# Mutating a minibinder against a Parcubacteria protein

The target is a pyridoxamine 5'-phosphate oxidase N-terminal domain-containing protein from the Parcubacteria group.

Target sequence: MNNKSKEEALDFLMSQKGGVISTVSNNQPHSAYVFYDADEDFSVYFGTVIESNKHSNIQENNKVAFVVQTVNPPKTIQIRGEAFEVKDTEVLKNALANYVDIAKDQIKNSAPVTKIDAHGNLILYKIKPNWIKWSDFSGSGEGLVGTILLGDSR

Starting binder: SEEMSEEEVVRALLRALNALIKLLEAIRDGGGDDDDENYLSKEEMQEILDEAEEVLKKVMKQQ

Modelled complex:
Amino acid sequence: MNNKSKEEALDFLMSQKGGVISTVSNNQPHSAYVFYDADEDFSVYFGTVIESNKHSNIQENNKVAFVVQTVNPPKTIQIRGEAFEVKDTEVLKNALANYVDIAKDQIKNSAPVTKIDAHGNLILYKIKPNWIKWSDFSGSGEGLVGTILLGDSR
Amino acid sequence: SEEMSEEEVVRALLRALNALIKLLEAIRDGGGDDDDENYLSKEEMQEILDEAEEVLKKVMKQQ
Repeated sequence: MNNKSKEEALDFLMSQKGGVISTVSNNQPHSAYVFYDADEDFSVYFGTVIESNKHSNIQENNKVAFVVQTVNPPKTIQIRGEAFEVKDTEVLKNALANYVDIAKDQIKNSAPVTKIDAHGNLILYKIKPNWIKWSDFSGSGEGLVGTILLGDSR
Repeated sequence: SEEMSEEEVVRALLRALNALIKLLEAIRDGGGDDDDENYLSKEEMQEILDEAEEVLKKVMKQQ
């Protein structure tokens, strides 16, 4: 609610690398872990392949939920919003730079993985948030819980 | 060297992103089969990363 809680929520969102996206089709929810990038407006960027359930679900209904959680320290950000496809060159360049940084970190500690087919079409989505809930229980006692309202018109 | 059109830049970025995201999803999901032919080595992962970095350098240079 206050500016300090908003800054803490944004710092958390921008510091983490992955989260769970929830999408829906025909009253059937689907959840998947994705690596993401975020900006100072709490917008979330993630990529998915054209064959994925995420892509087909969003094409039918672009309302999505997104959650990032850590256990130690116990922090959670929950976002609801709408997903839009992004093809802007500058956004794509920034996304690639971010994913390169993530991959550098993840490869260092990775065990061997299943071979991948690197061919295919990527869709980059931007989640425009319209509702955010921030929870921080890292201190003693009850912790900190707040809802960050973004306003429906702006 | 050759200069890429805007359409070629977008396609190169999307292909590089696709390869990296598929790699990251494979890392997220953990190890595969025990058969060595079905695994990516760290060297192969690094090659995917290096190729993506090369694309990034090329498109950043075109400004």

All structures and binding outcomes here are computed predictions, and none has been measured.

## 1. Leu20Asn/Leu49Ile

Problem: Leu20, in the binder's first helix, lies against target Tyr99 and Val100. Leu49, in its second helix, meets target Val100, Ala103, Lys104 and Ile107. Does Leu20Asn/Leu49Ile reduce predicted binding?

Solution: No, it increases it, and this mutant becomes the running best. Asn20 only brushes the target, while Ile49 keeps all its predecessor's partners but Val100. Binder Leu17, Ile27 and Ala52 gain contacts as Leu13, Leu23 and Met45 lose some. The helices may settle more comfortably, but neither mutation can be credited alone.

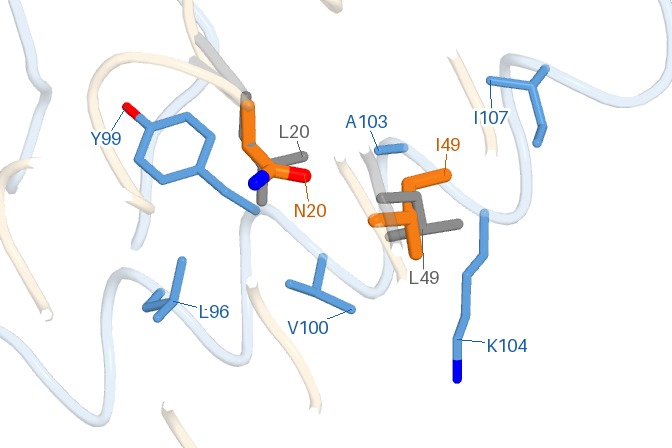
Leu20Asn/Leu49Ile near target Tyr99, Val100, Ala103 and Ile107, with old side chains gray, new ones orange and target residues blue. These views use one predicted model apiece and draw its polar contacts as dashes; the description keeps to bonds found in a majority of the models.

## 2. Leu13Trp

Problem: Leu13, in the binder's first helix, rests on target Leu92 and Lys93. If we make Leu13Trp, do we lose predicted affinity?

Solution: Yes, it falls sharply, so we keep leucine. Tryptophan additionally reaches target Thr89 and Leu96, but binder Leu14 and Leu17 lose Leu92, and Ala52 loses Leu96. The bulky ring probably props its neighbors away from the target helix.

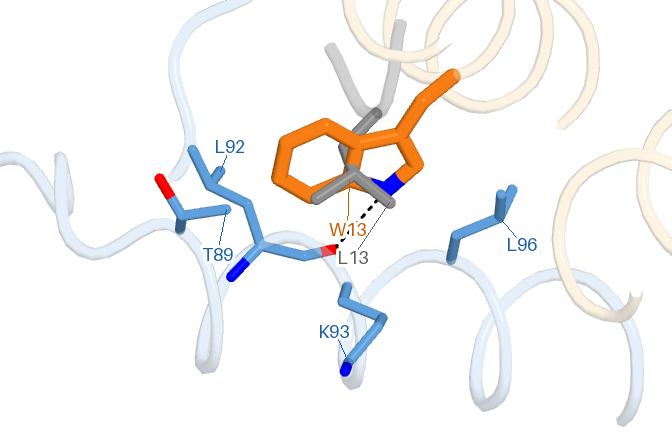
Leu13Trp beside target Thr89, Leu92, Lys93 and Leu96.

## 3. Gly31Asp

Problem: Gly31, in the loop between the binder's helices, grazes target Pro112 and Thr114. Does Gly31Asp reduce the binder's predicted affinity?

Solution: No, it leaves it about as is, and the running best stands. Aspartate skims the same residues plus Val113, probably leaving its charge in water.

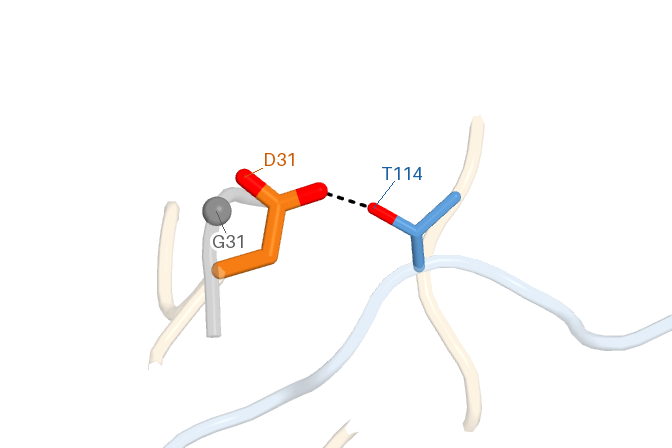
Gly31Asp beside target Thr114.

## 4. Glu25Leu/Glu37Gln

Problem: Glu25, in the binder's first helix, has no persistent partner, and its loop residue Glu37 just reaches target Lys115. True or false: Glu25Leu/Glu37Gln strengthens predicted binding.

Solution: False; it gets weaker, and the pair is dropped. Leu25 finds target Phe35 and Gln37 stays near Lys115, but binder Ile27 loses target Ile107 and Gln63 loses its hydrogen bond to target Lys93. Removing two negative charges may be costly against a lysine-rich surface, though their effects cannot be separated.

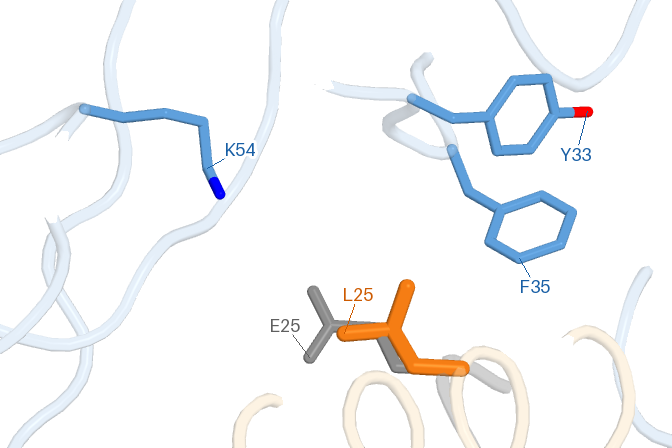
Glu25Leu near target Tyr33, Phe35 and Lys54.

## 5. Glu37Met

Problem: Binder Glu37 again starts in faint contact with target Lys115. Assess whether Glu37Met damages predicted binding.

Solution: It doesn't; binding is stable, and the running best stays. Methionine finds no lasting partner, suggesting that this loop side chain contributes little.

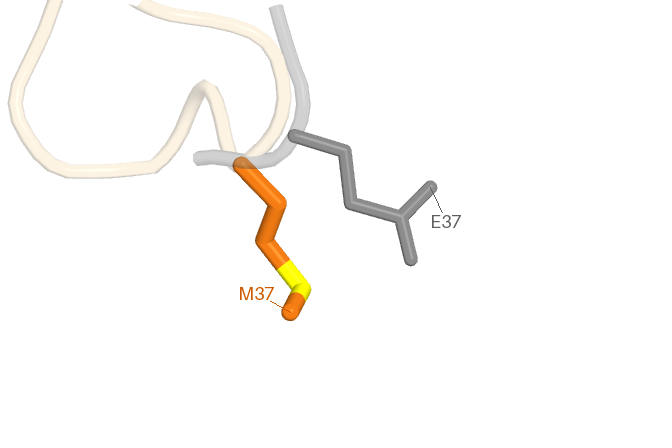
Glu37Met, with no target residue close enough to draw.

## 6. Leu17Val

Problem: Leu17, in the binder's first helix, nestles among target Leu92, Ala95, Leu96, Tyr99 and Leu122. Give a verdict on Leu17Val: tighter, looser, or the same predicted binding?

Solution: Much looser, so leucine remains. Valine loses Leu92 and Ala95, and binder Ile21 slips off target Leu122. The shorter side chain probably leaves this hydrophobic pocket partly empty.

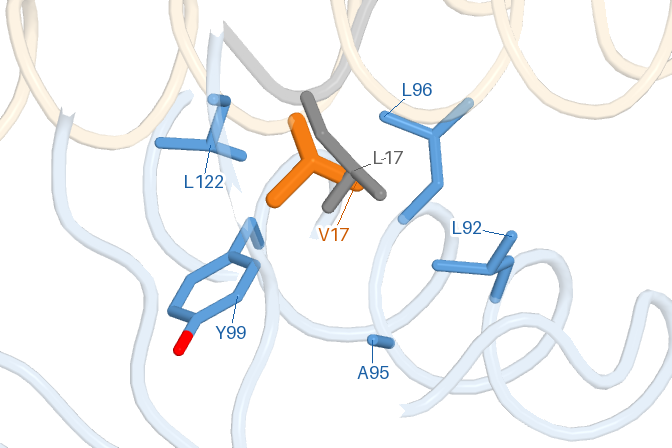
Leu17Val among target Leu92, Ala95, Leu96, Tyr99 and Leu122.

## 7. Leu40Ile/Glu53Asn

Problem: The binder's loop residue Leu40 shares a backbone hydrogen bond with target Val113 and leans on Val113 and Lys115. Glu53, in its second helix, touches target Val100 and forms a salt bridge with Lys104. Does Leu40Ile/Glu53Asn reduce predicted binding?

Solution: No, binding holds, and the running best is unchanged. Ile40 keeps its contacts and adds target Ile116, while Asn53 gives up the salt bridge. Either the bridge is worth little or the mutations offset each other.

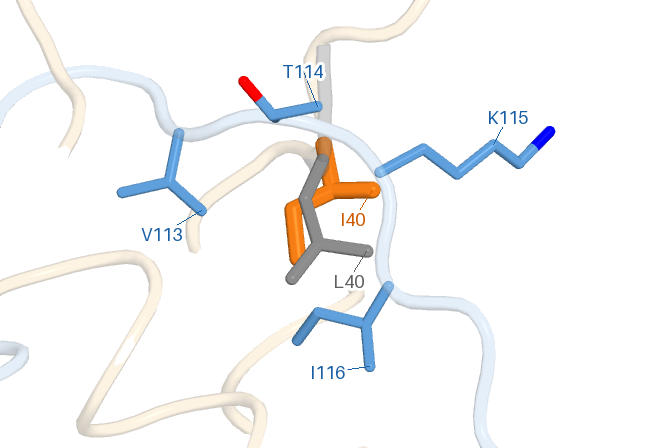
Leu40Ile along target Val113, Thr114, Lys115 and Ile116.

## 8. Leu13Lys

Problem: Binder Leu13 covers target Leu92 and Lys93. If we make Leu13Lys, do we lose predicted affinity?

Solution: Yes, it drops steeply, and the mutant is discarded. It yields no reliable bound structure, so its contacts are unknown. A positive charge plausibly suits neither greasy Leu92 nor like-charged Lys93. With the tryptophan result, this suggests that both size and polarity matter here.

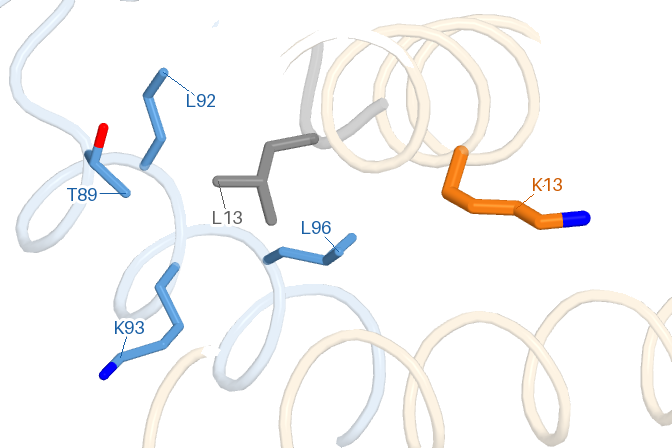
Leu13Lys laid onto the earlier design's pose, near target Thr89, Leu92, Lys93 and Leu96.

## 9. Asn20Tyr/Leu40Glu

Problem: Binder Asn20 lightly touches target Leu96, Tyr99, Val100 and Ala103, while Leu40 lies along target Val113 and Lys115. Does Asn20Tyr/Leu40Glu reduce the binder's predicted affinity?

Solution: Yes, it reduces it greatly, and neither mutation is kept. Tyr20 presses on all four neighbors, and Glu40 adds a salt bridge to target Lys115 and a hydrogen bond to the Ile116 backbone. Yet binder Ile27 loses target Ile107, and Ala52 loses Leu96. Crowding by the ring or partial burial of the charge could outweigh the gains.

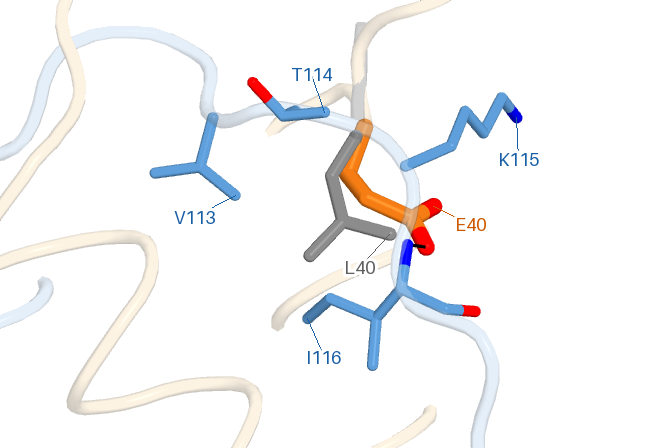
Leu40Glu along target Val113, Thr114, Lys115 and Ile116.

## 10. Ile48Val

Problem: Ile48, in the binder's second helix, sits against target Ile116. True or false: Ile48Val strengthens predicted binding.

Solution: False; it is essentially unchanged, and isoleucine stays. Valine scarcely reaches Ile116, so that contact appears to carry little weight.

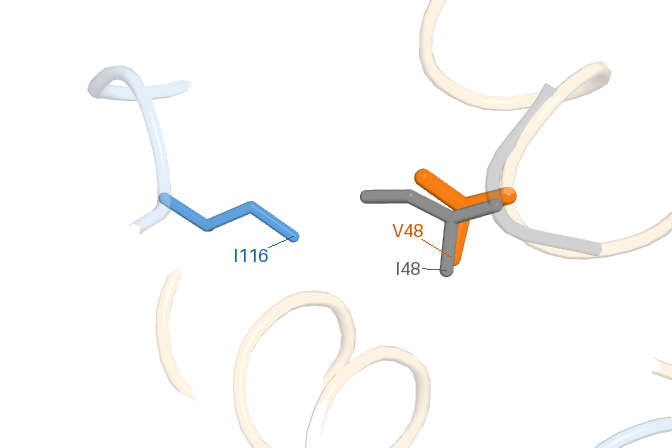
Ile48Val beside target Ile116.

## 11. Ile21Val

Problem: Ile21, in the binder's first helix, fits against target Gly47, Tyr99 and Leu122. Assess whether Ile21Val damages predicted binding.

Solution: It doesn't; binding improves, and this mutant becomes the running best. Valine keeps the same partners, so the contacts do not explain the gain. Shedding one carbon may relieve a tight fit against the target strand at Gly47.

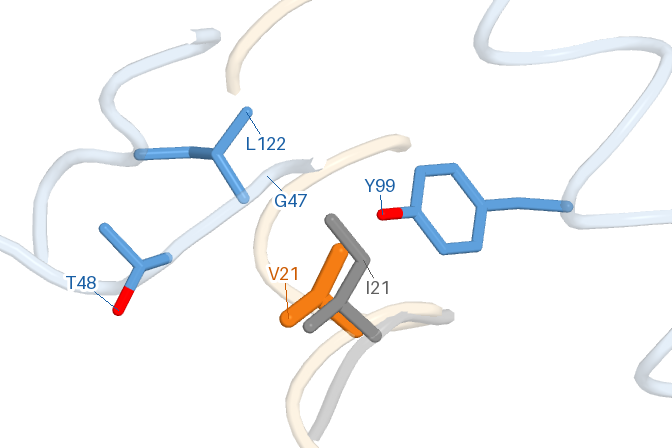
Ile21Val beside target Gly47, Thr48, Tyr99 and Leu122.

## 12. Ile49Gln/Leu56Thr

Problem: In the binder's second helix, Ile49 meets target Ala103, Lys104 and Ile107, and Leu56 meets Lys93, Leu96 and Ala97. Give a verdict on Ile49Gln/Leu56Thr: tighter, looser, or the same predicted binding?

Solution: Far looser, so both are rejected. Gln49 retains its neighbors and hydrogen-bonds to the backbone of target Val100, but Thr56 manages only a glancing contact with Leu96. Together these polar residues probably weaken the hydrophobic seam between binder and target helices.

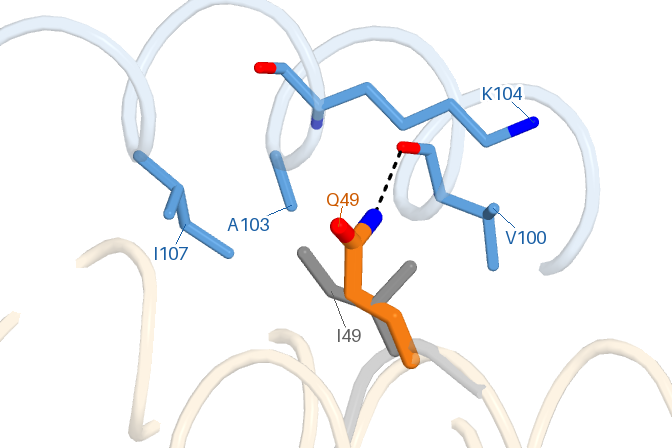
Ile49Gln beside target Val100, Ala103, Lys104 and Ile107.

## 13. Leu17Met

Problem: Binder Leu17 fills the pocket of target Leu92, Ala95, Leu96, Tyr99 and Leu122. Does Leu17Met reduce predicted binding?

Solution: No, binding holds, and the running best keeps leucine. Methionine reaches all the same residues, although binder Val21 loses target Gly47. Set beside Leu17Val, this suggests that the pocket needs hydrophobic reach more than one exact shape.

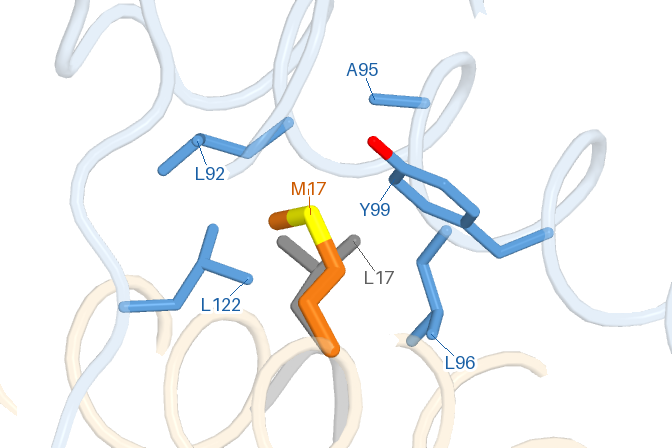
Leu17Met among target Leu92, Ala95, Leu96, Tyr99 and Leu122.

## 14. Tyr39Ser

Problem: The binder's loop residue Tyr39 rests on target Pro112. If we make Tyr39Ser, do we lose predicted affinity?

Solution: No, affinity is kept, though the mutation is not adopted. Serine merely skims target Pro112, Val113 and Lys115, so the ring seems dispensable.

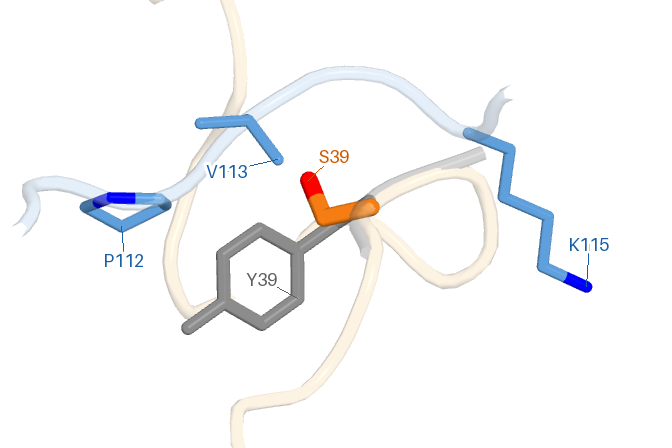
Tyr39Ser near target Pro112, Val113 and Lys115.

## 15. Val9Ile/Asp34Pro

Problem: Val9, early in the binder's first helix, grazes target Thr89, and its loop residue Asp34 grazes target Pro112. Does Val9Ile/Asp34Pro reduce the binder's predicted affinity?

Solution: No, it leaves it much as it was, and the running best stands. Ile9 remains marginal. Pro34 settles onto Pro112, while binder Asn38 loses its backbone hydrogen bond with target Lys115, possibly an even trade.

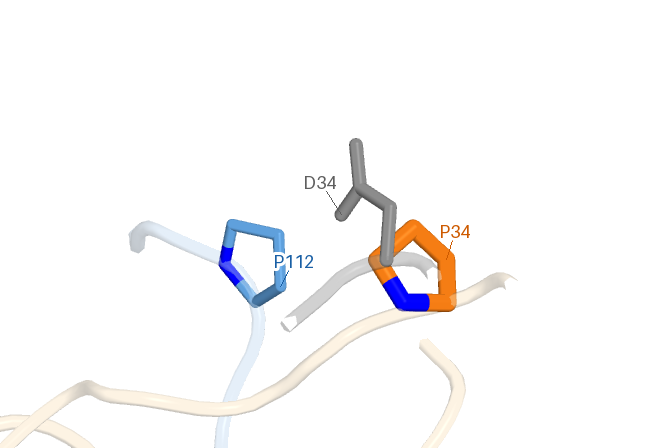
Asp34Pro beside target Pro112.

## 16. Val10Ala/Gly30Tyr

Problem: Val10, in the binder's first helix, brushes target Lys87, Thr89 and Leu92. Gly30, in its loop, brushes target Pro112, Val113 and Thr114. True or false: Val10Ala/Gly30Tyr strengthens predicted binding.

Solution: False; it weakens, and the pair is set aside. Ala10 no longer reaches Lys87, Tyr30 has no stable partner, and binder Val21 loses target Gly47. These small shifts explain little; reduced cover near Leu92 or lost glycine flexibility might contribute.

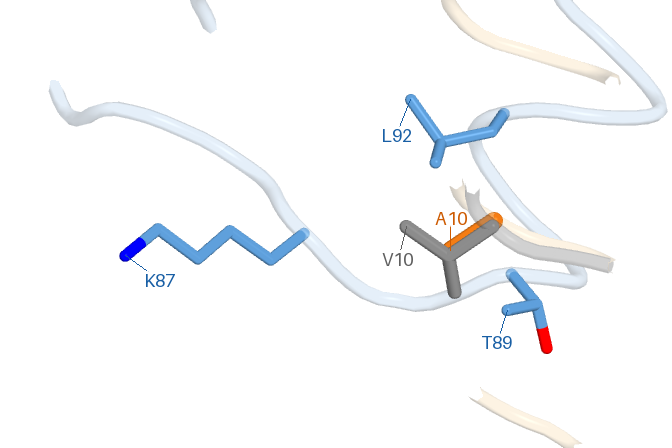
Val10Ala near target Lys87, Thr89 and Leu92.

## 17. Asn18Met

Problem: Asn18, in the binder's first helix, hydrogen-bonds to the backbone of target Ala118 and touches Gly120. Assess whether Asn18Met damages predicted binding.

Solution: It doesn't; binding is stable, and asparagine stays. Methionine lies across target Ala118, His119, Gly120 and Leu122, and this broader packing may repay the lost hydrogen bond.

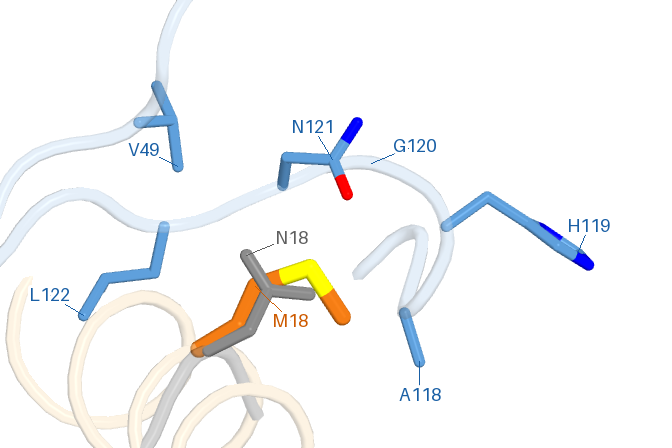
Asn18Met near target Ala118, His119, Gly120 and Leu122.

## 18. Asp33Glu

Problem: The binder's loop residue Asp33 is in slight contact with target Pro112. Give a verdict on Asp33Glu: tighter, looser, or the same predicted binding?

Solution: About the same, so the running best stays. Glutamate makes no sustained contact, and binder Gly32 loses a backbone hydrogen bond with Pro112, which apparently matters little.

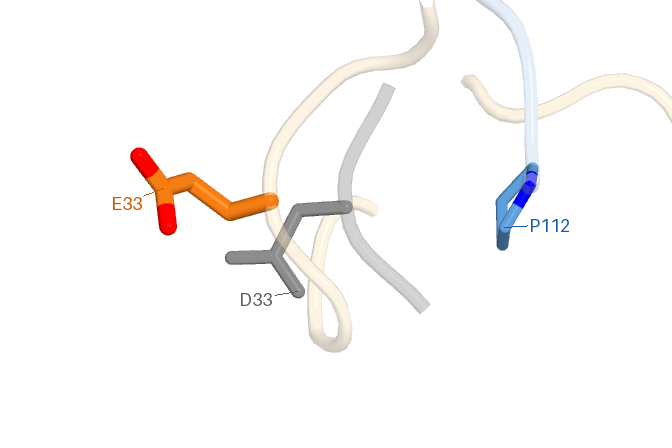
Asp33Glu near target Pro112.

## The best design and what the target wants

The best design carries Leu20Asn/Ile21Val/Leu49Ile. It is predicted to bind better than the starting binder, with a confidently modelled interface.

Final binder: SEEMSEEEVVRALLRALNANVKLLEAIRDGGGDDDDENYLSKEEMQEIIDEAEEVLKKVMKQQ

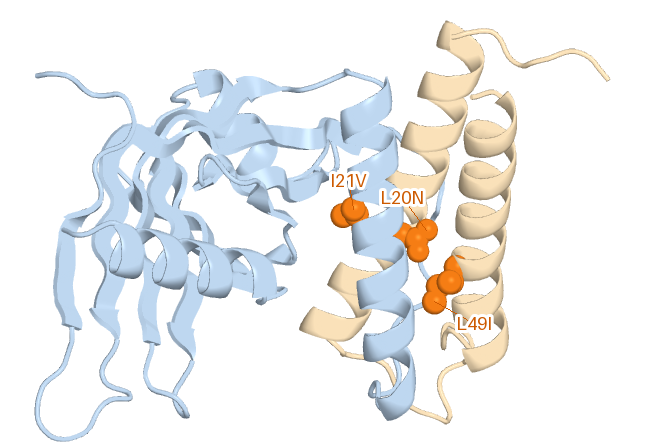
The final complex, with the target pale blue, the binder pale orange and the side chains that differ from the start as orange spheres.

The predictions favor well-fitted hydrophobic side chains on the binder's first helix: leucine at 13 against target Leu92 and Lys93, leucine or methionine at 17 in the adjoining pocket, and the smaller valine at 21 against target Gly47, Tyr99 and Leu122. They also favor Asn20 paired with Ile49, and keeping binder positions 49 and 56 hydrophobic along the target helix from Lys93 to Ile107, though that evidence comes from double mutants.

Binder Leu24 packs broadly around target Phe35 and Tyr99, and Lys22 and Arg28 hydrogen-bond to the target backbone, but their importance is untested. The binder's loop follows target Pro112 to Ile116 through backbone hydrogen bonds and tolerates substitutions at 31, 33, 37 and 39.

The predictions argue against a bulky ring or a positive charge at binder position 13, a short side chain at 17, and the pairs Asn20Tyr/Leu40Glu and Ile49Gln/Leu56Thr. Glu25Leu/Glu37Gln and Val10Ala/Gly30Tyr carry smaller costs. On this target, a good fit on the hydrophobic face appears to matter more than added contacts.